User: The target is a bacterial AMP nucleosidase: MSVVITVFGSGRVREEDALYRGAMRFGQLLGAAGFGIATGGYSGVMEAVLRGAALYPVRRIGVVTAALSARPANPYVDELVTVHSYIERLQKLVEIGVAYILFPGGTGTLLELFAVWALRERNLLPDKPIICVGQGWQPLLQAVVEAFPEAGASRHLVRVVETPEQAFEELRQAMRRLGWTGEGARTSETLNPSKGLDDEGTMA
The starting nanobody is: QVQLVESGGGLVQPRGSLRLSCAASGFTISNGVMSWYRQAPGKEREMVSTIIILFNIKNYSDSVKGRFTISRDNAKNTVYLHMNSLKPEDTAVYYCNAFDDIDNPWGQGTQVTVSS

Computed backbone of the complex, before any changes:
């Protein structure tokens, strides 16, 4: 049974956009490493990341609600979760994933970021990694801390990387530091036993 | 043009060994995700093994874990599947797969037949 990673991002990017292809690449890395994926189940990044994982025998979860859209889930969802409200959808996505990967998107993606960031800040969520991927995040988060200095104290909870490969590497390192060997998890650590963070992960 | 060419299949006795090769051209495997799949008669194609070459992360299906090993030679732009302790149920056409920016190319397949 696979550990599930929640991925957020734009619902509007198309196949020819670099963002779509980057999300698909990330999905391939997750799938090849044996990670399941949860998304909001619709188009754009939510579709691309599941498409990238579709060749691999991992869970591809879509969390959907008619309150947001009457459209069907994208065709790469193989496990559908239907909820009744927008907030319930967010809650389910947060609960399913052991880590959160955020590609650029709209206000819905920003809501998702600030939800997991605030919950981590208040210790209302386990130490689940929060990783933002791609252009736009660094200047955005800089502006947030400049406008609202209180966010600066917990800014370290949010990692920013530029590429899908960097996001995958950051995810693996964070999960090892946290000692993820949980039930049903198939982590990539079995092929890299010499990583020094394994010992510190067990102390978390 | 991206191409994958499998080789090394054949007829082998139970508990025997084979090494399959997948030679890639038109792209460099060093940053790739390379996989072996197989399809037995009347069955769906199934994943056998994957390697994320950049990170040297290898995965195996439960049916082959402990018996098969995936490896690569970046200088030869080639991925291998080392198959040991072969069983009749390993009889299948074995396919190599790669991630490419545009396509997920497949090789033509190589037949592995395990019989007494």
């Amino acid at each position: 049974m696979s550990v599930v990673i929640t991925v957020f991002g734009s619902g509007r990017v198309r196949e020819e956009d670099a963002l779509y292809r980057g999300a698909m690449r990330f999905g391939q890395l997750l799938g090849a490493a044996g990670f399941g994926i949860a998304t909001g189940g619709y188009s754009g990044v939510m579709e691309a990341v599941l498409r990238g994982a579709a060749l691999y025998p991992v869970r591809r979860i879509g969390v959907v609600t008619a309150a947001l859209s009457a459209r069907p889930a994208n065709p790469y969802v193989d496990e559908l979760v239907t909820v009744h409200s927008y907030i319930e959808r967010l809650q389910k996505l947060v609960e399913i994933g052991v880590a959160y990967i955020l590609f650029p998107g709209g206000t819905g993606t920003l809501l998702e970021l600030f939800a997991v960031w605030a919950l981590r800040e208040r210790n209302l969520l386990p130490d689940k990694p929060i990783i933002c991927v791609g252009q736009g995040w660094q200047p955005l988060l800089q502006a947030v801390v400049e406008a609202f200095p209180e966010a600066g104290a917990s800014r370290h909870l949010v990692r920013v990387v530029e590429t899908p490969e960097q996001a995958f590497e950051e995810l693996r390192q964070a999960m090892r530091r946290l000692g993820w060997t949980g039930e049903g998890a198939r982590t990539s650590e079995t092929l890299n036993p010499s990583k020094g963070l394994d010992d510190e992960g067990t102390m978390a | 043009q991206v191409q994958l060419v499998e080789s090394g299949g054949g007829l082998v006795q139970p508990r025997g060994s084979l090494r399959l090769s997948c030679a890639a051209s038109g792209f460099t495997i060093s940053n790739g995700v390379m996989s072996w799949y197989r399809q037995a008669p009347g069955k769906e194609r199934e994943m056998v093994s994957t390697i994320i070459i950049l990170f040297n992360i290898k995965n195996y299906s439960d049916s082959v874990k402990g018996r098969f090993t995936i490896s690569r030679d970046n200088a030869k732009n080639t991925v291998y599947l080392h198959m040991n302790s072969l069983k009749p149920e390993d009889t299948a056409v074995y396919y190599c797969n790669a991630f490419d920016d545009i396509d997920n190319p497949w090789g033509q397949g190589t037949q592995v037949t395990v019989s007494s």
What is the site like?

Advisor: It combines hydrophobic helix residues, including L29, A32 and F168, with polar ones such as R25, Q28 and R172, and loops containing L55 and D199. All structures and binding effects here are computed, not measured. Numbering is sequential along each chain, without an antibody scheme.

User: The first step mutates the nanobody's CDR3. What does F99->L + N104->G do?

Advisor: The starting design has no reliable pose, so its contacts are unknown. The pair is predicted to impair binding, and no pose emerges to explain why. The start remains the parent, the best design so far.

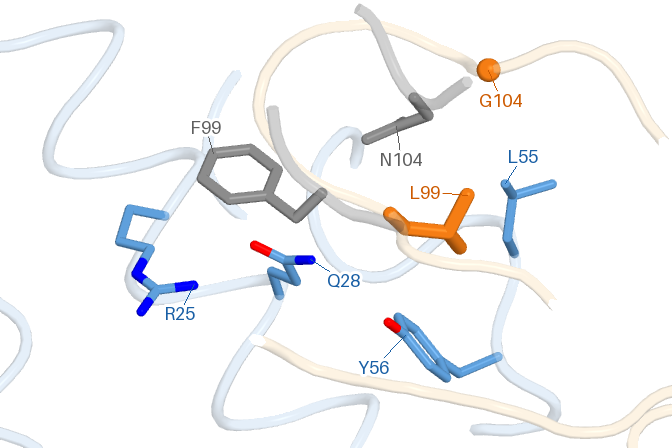
F99->L + N104->G near target Q28 and L55, with old side chains gray, new ones orange and target residues blue. Throughout, dashed lines are the polar contacts of just the one model drawn; the discussion ignores those that don't recur across predictions.

User: And I52->L, in CDR2?

Advisor: I52 has no known partners yet. Leucine underperforms in silico, and the placement stays uncertain.

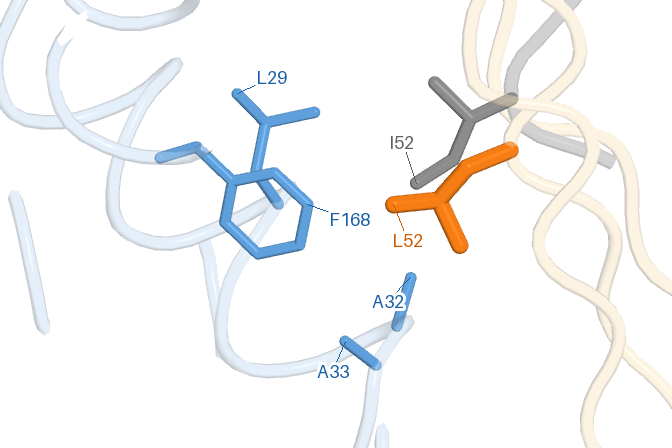
I52->L beside target L29, A32 and F168.

User: What about F99->H?

Advisor: F99's contacts are likewise unknown. Histidine is expected to reduce affinity, with no dependable structure to interpret.

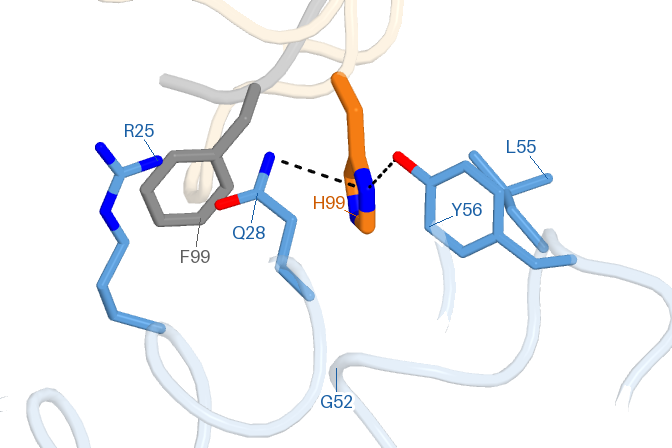
F99->H near target Q28, L55 and Y56.

User: How does V33->W fare, in CDR1?

Advisor: V33 cannot be placed against the target either. The much larger tryptophan is predicted to impair binding and leaves the pose unresolved.

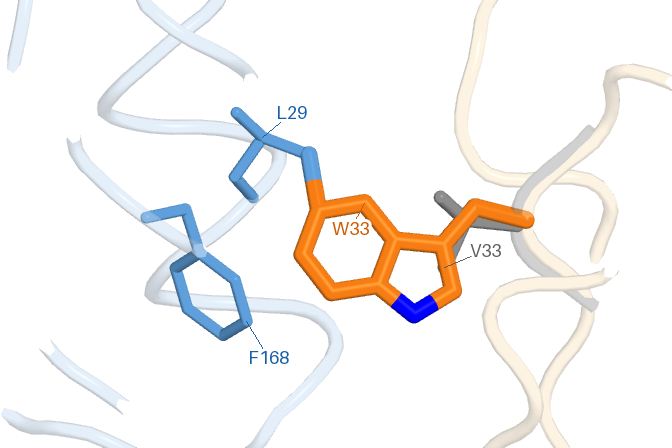
V33->W near target L29 and F168, with the parent overlaid on the new pose.

User: And nearby S35->V?

Advisor: S35's partners are undefined. Valine underperforms in silico, again without a trustworthy pose.

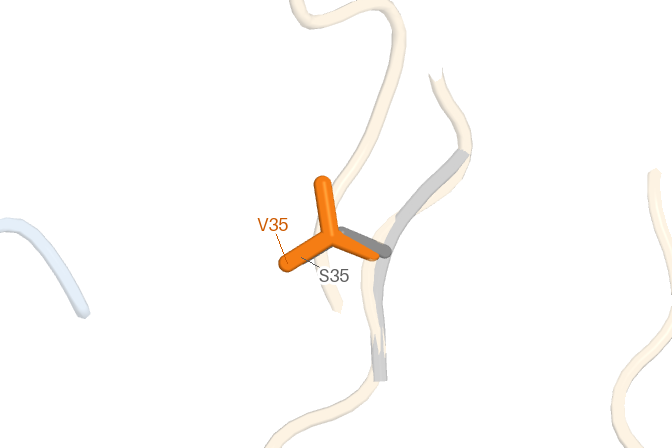
S35->V with the parent overlaid on the new pose and no target residue close enough to draw.

User: What does V33->I do?

Advisor: It adds one carbon to a valine with no established contacts, and is expected to enhance affinity. A credible pose appears, with I33 against target Q28, L29 and A32. Isoleucine probably fills a space that valine underfills and tryptophan overcrowds. This becomes the parent.

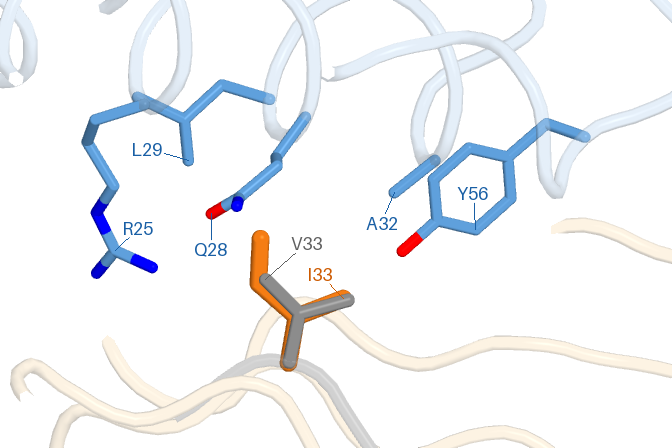
V33->I beside target Q28, L29 and A32.

User: What about N104->T?

Advisor: N104 grazes target L55. The mutation is predicted to impair binding. Threonine makes no lasting contact, the pose shifts, and nanobody Y37 loses its packing against target L55, which may explain the cost.

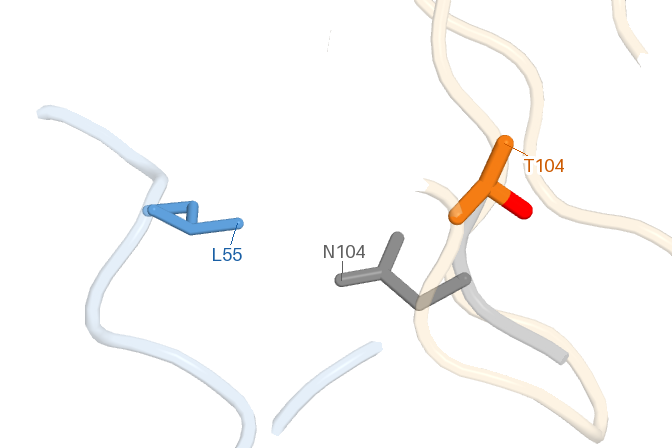
N104->T near target L55.

User: And N31->Q + I57->N?

Advisor: N31's backbone hydrogen-bonds to target R25, while I57, in CDR2, rests against target F168, R172 and G201. Predicted binding is about unchanged, so the parent stays. Q31 keeps the bond, plausibly because it uses the backbone. In a shifted pose, N57 only brushes target A33, F168 and R172.

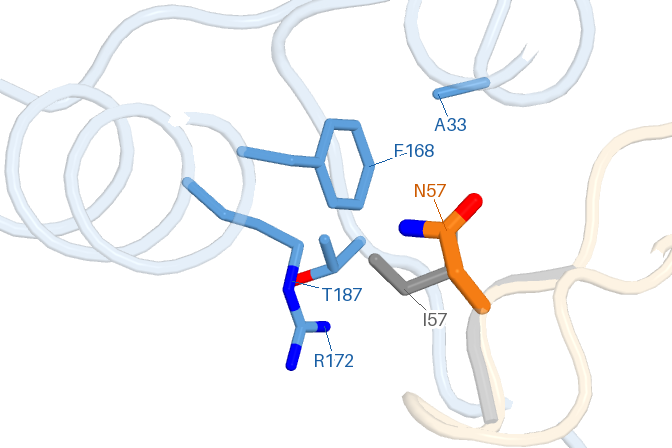
I57->N near target A33, F168 and R172, with the parent overlaid on the new pose.

User: How does S35->V fare on this parent?

Advisor: Here S35 lightly touches target Y56. Valine is expected to reduce affinity sharply, and the pose becomes unreliable. Both attempts suggest that this position suits a small polar side chain better than a branched hydrophobic one.

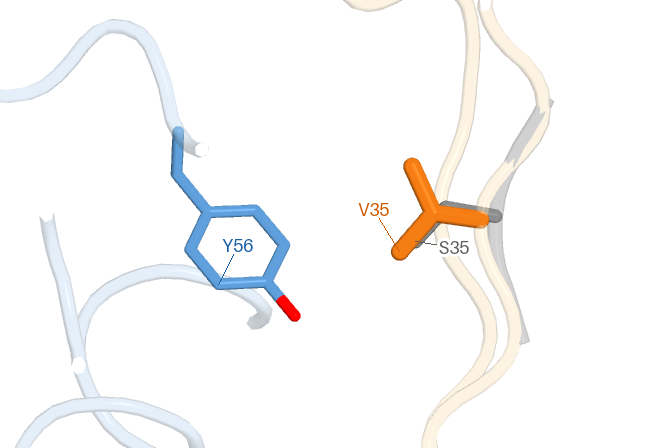
S35->V near target Y56, with the variant overlaid on the parent's pose.

User: What about N56->Y + N59->Y, in CDR2?

Advisor: N56 skims target D199, E200 and G201, and N59 skims target A32, A33 and G34. The pair underperforms badly in silico and cannot be placed reliably. The rings may crowd the interface, but their effects cannot be separated.

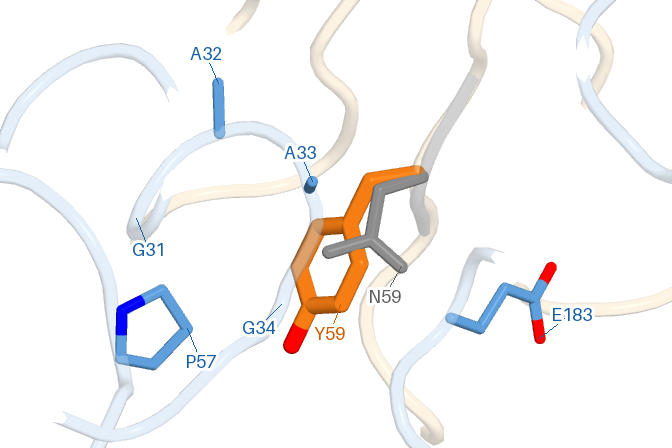
N59->Y near target A32, A33 and G34, with the variant overlaid on the parent's pose.

User: And I57->V?

Advisor: I57 lies against target F168, R172 and G201. Shortening it is predicted to improve binding greatly. The pose shifts, and V57 packs against only target R172. Perhaps a smaller side chain lets CDR2 settle while keeping the hydrophobic character that asparagine lacks. This becomes the parent.

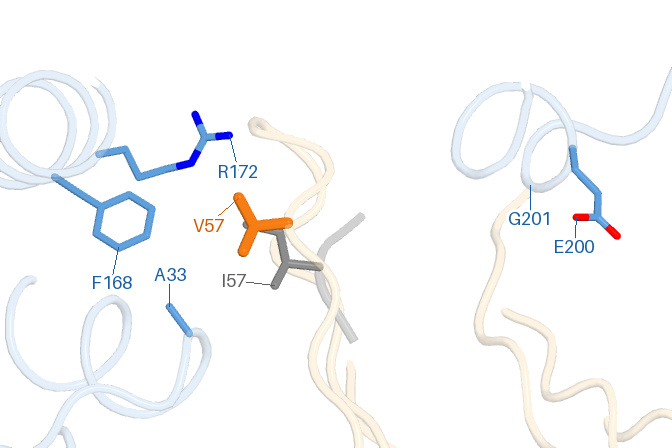
I57->V near target F168, R172 and G201.

User: What does D101->G + I102->L do?

Advisor: Neither CDR3 residue has a stable target contact. The pair outperforms the parent in silico and is carried forward. G101's backbone hydrogen-bonds to target Q28, and L102 meets target R21 and M24. Glycine's flexibility may help leucine reach the helix, though neither mutation can be credited alone.

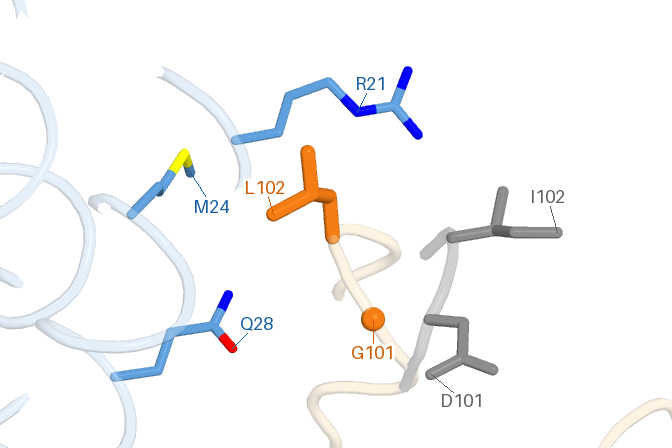
D101->G + I102->L near target R21, M24 and Q28, with the previous parent overlaid on the new pose.

User: How about F55->H + N104->T?

Advisor: F55, in CDR2, lies across target E165, F168 and E169, while N104 grazes target L55. This step is expected to reduce affinity substantially. H55 hydrogen-bonds to target E169 and still packs there and against F168, but leaves E165. T104 has no steady partner. As the pose shifts, nanobody N59, K65 and L102 lose their respective links to target A32, E183 and R21. These losses may outweigh the new bond, and either mutation could be responsible.

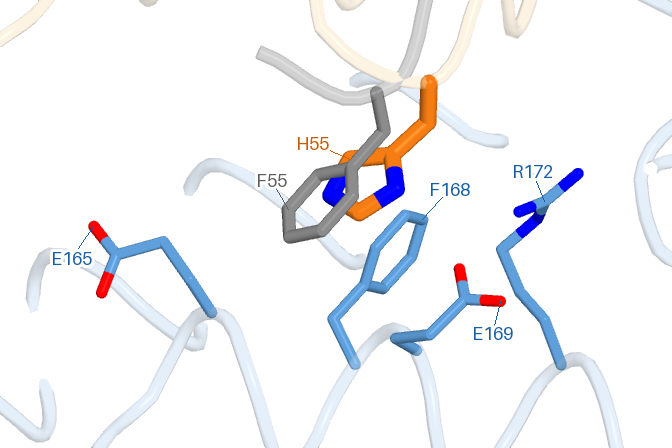
F55->H beside target E165, F168 and E169.

User: And N104->T alone on this parent?

Advisor: N104 has just that light contact with target L55. Threonine is predicted to impair binding severely. It makes no stable contact, and although nanobody K65 gains packing against target E183, nanobody Y37, F99 and L102 lose theirs against target L55, Q28 and R21, respectively. Asparagine may therefore help shape CDR3. The previous step's loss need not come from histidine.

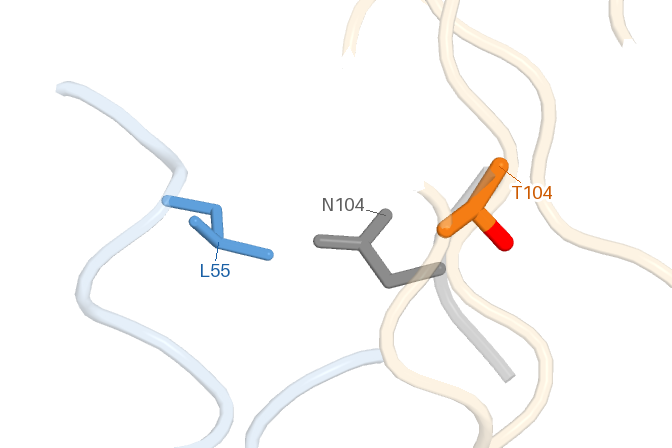
N104->T beside target L55.

User: What about N59->D + L102->F?

Advisor: N59 hydrogen-bonds to the backbone of target A32, and L102 contacts target R21 and M24. A large reduction in affinity is expected, and no reliable pose remains. Aspartate cannot donate a hydrogen bond as asparagine does and adds charge, while phenylalanine adds bulk. Either could be the cause.

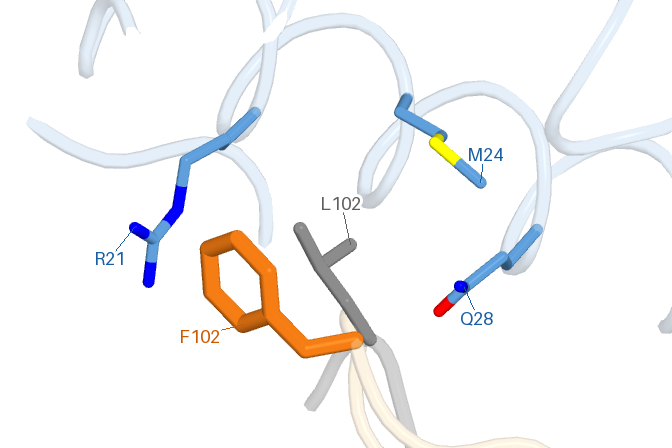
L102->F near target R21, M24 and Q28, with the variant overlaid on the parent's pose.

User: And N56->D + K58->I?

Advisor: N56 hydrogen-bonds to the backbone of target D199, while K58 has no regular partner. The pair roughly matches the parent in silico and is not kept. The pose shifts, D56 loses contact, and I58 brushes target E183. Nanobody N59's hydrogen bond and K65's salt bridge to target E183 also disappear, suggesting that these polar links are dispensable or compensated.

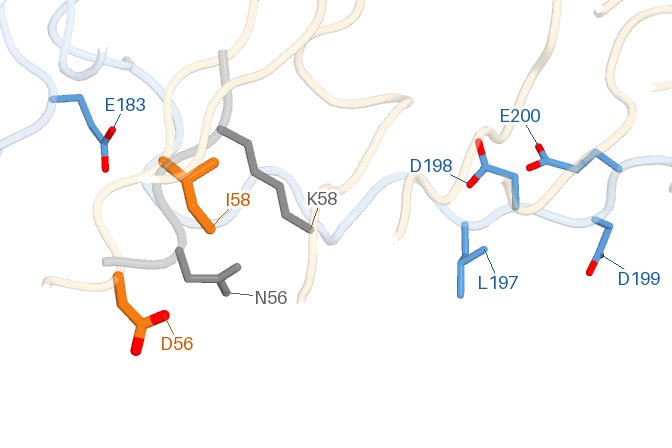
N56->D + K58->I near target E183, D199 and E200.

User: What does N59->F do?

Advisor: It replaces the amide that bonds to target A32's backbone. The variant underperforms heavily in silico and has no dependable pose. Since the previous step tolerates losing that bond, crowding is a likelier cause. A preference for a small, neutral residue would also fit the tyrosine and aspartate variants.

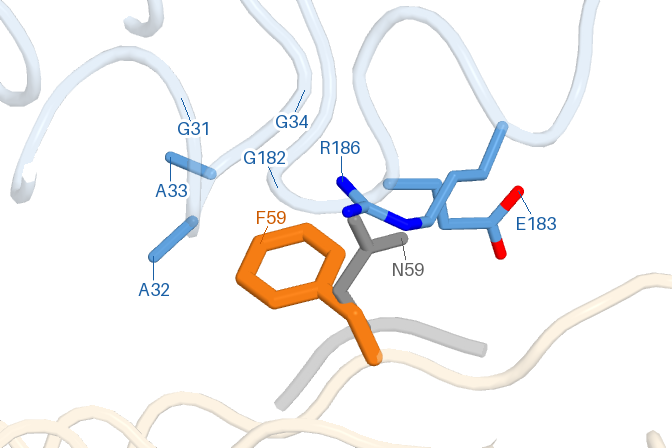
N59->F near target A32, G34 and E183.

User: Which design is best overall?

Advisor: The one carrying V33->I + I57->V + D101->G + I102->L has a confident modelled interface and is predicted to bind far better than the start: QVQLVESGGGLVQPRGSLRLSCAASGFTISNGIMSWYRQAPGKEREMVSTIIILFNVKNYSDSVKGRFTISRDNAKNTVYLHMNSLKPEDTAVYYCNAFDGLDNPWGQGTQVTVSS

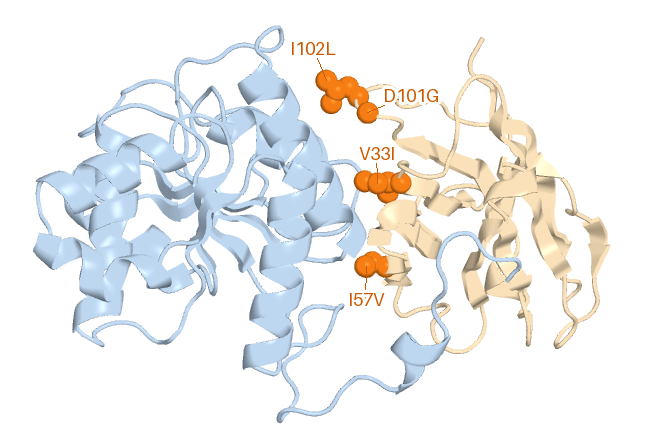
The final complex, with the target pale blue, the nanobody pale orange and the mutated side chains as orange spheres.

User: What does this target want from a binder?

Advisor: The predictions favor closely sized hydrophobic side chains against the helices: nanobody I33 and I52 around target L29 and A32, F55 against target F168, V57 against target R172, and L102, paired with flexible G101, against target R21 and M24. Aromatic nanobody Y37, F99 and W106 gather around target L55, while the backbones of nanobody N31 and G101 hydrogen-bond to target R25 and Q28.

They also favor keeping the nanobody's small, neutral polar residues S35, N59 and N104, however light some of their contacts look. They argue against large rings at nanobody positions 33 and 59, valine at 35 and threonine at 104. With less structural support, they also disfavor leucine at 52 and histidine at 99.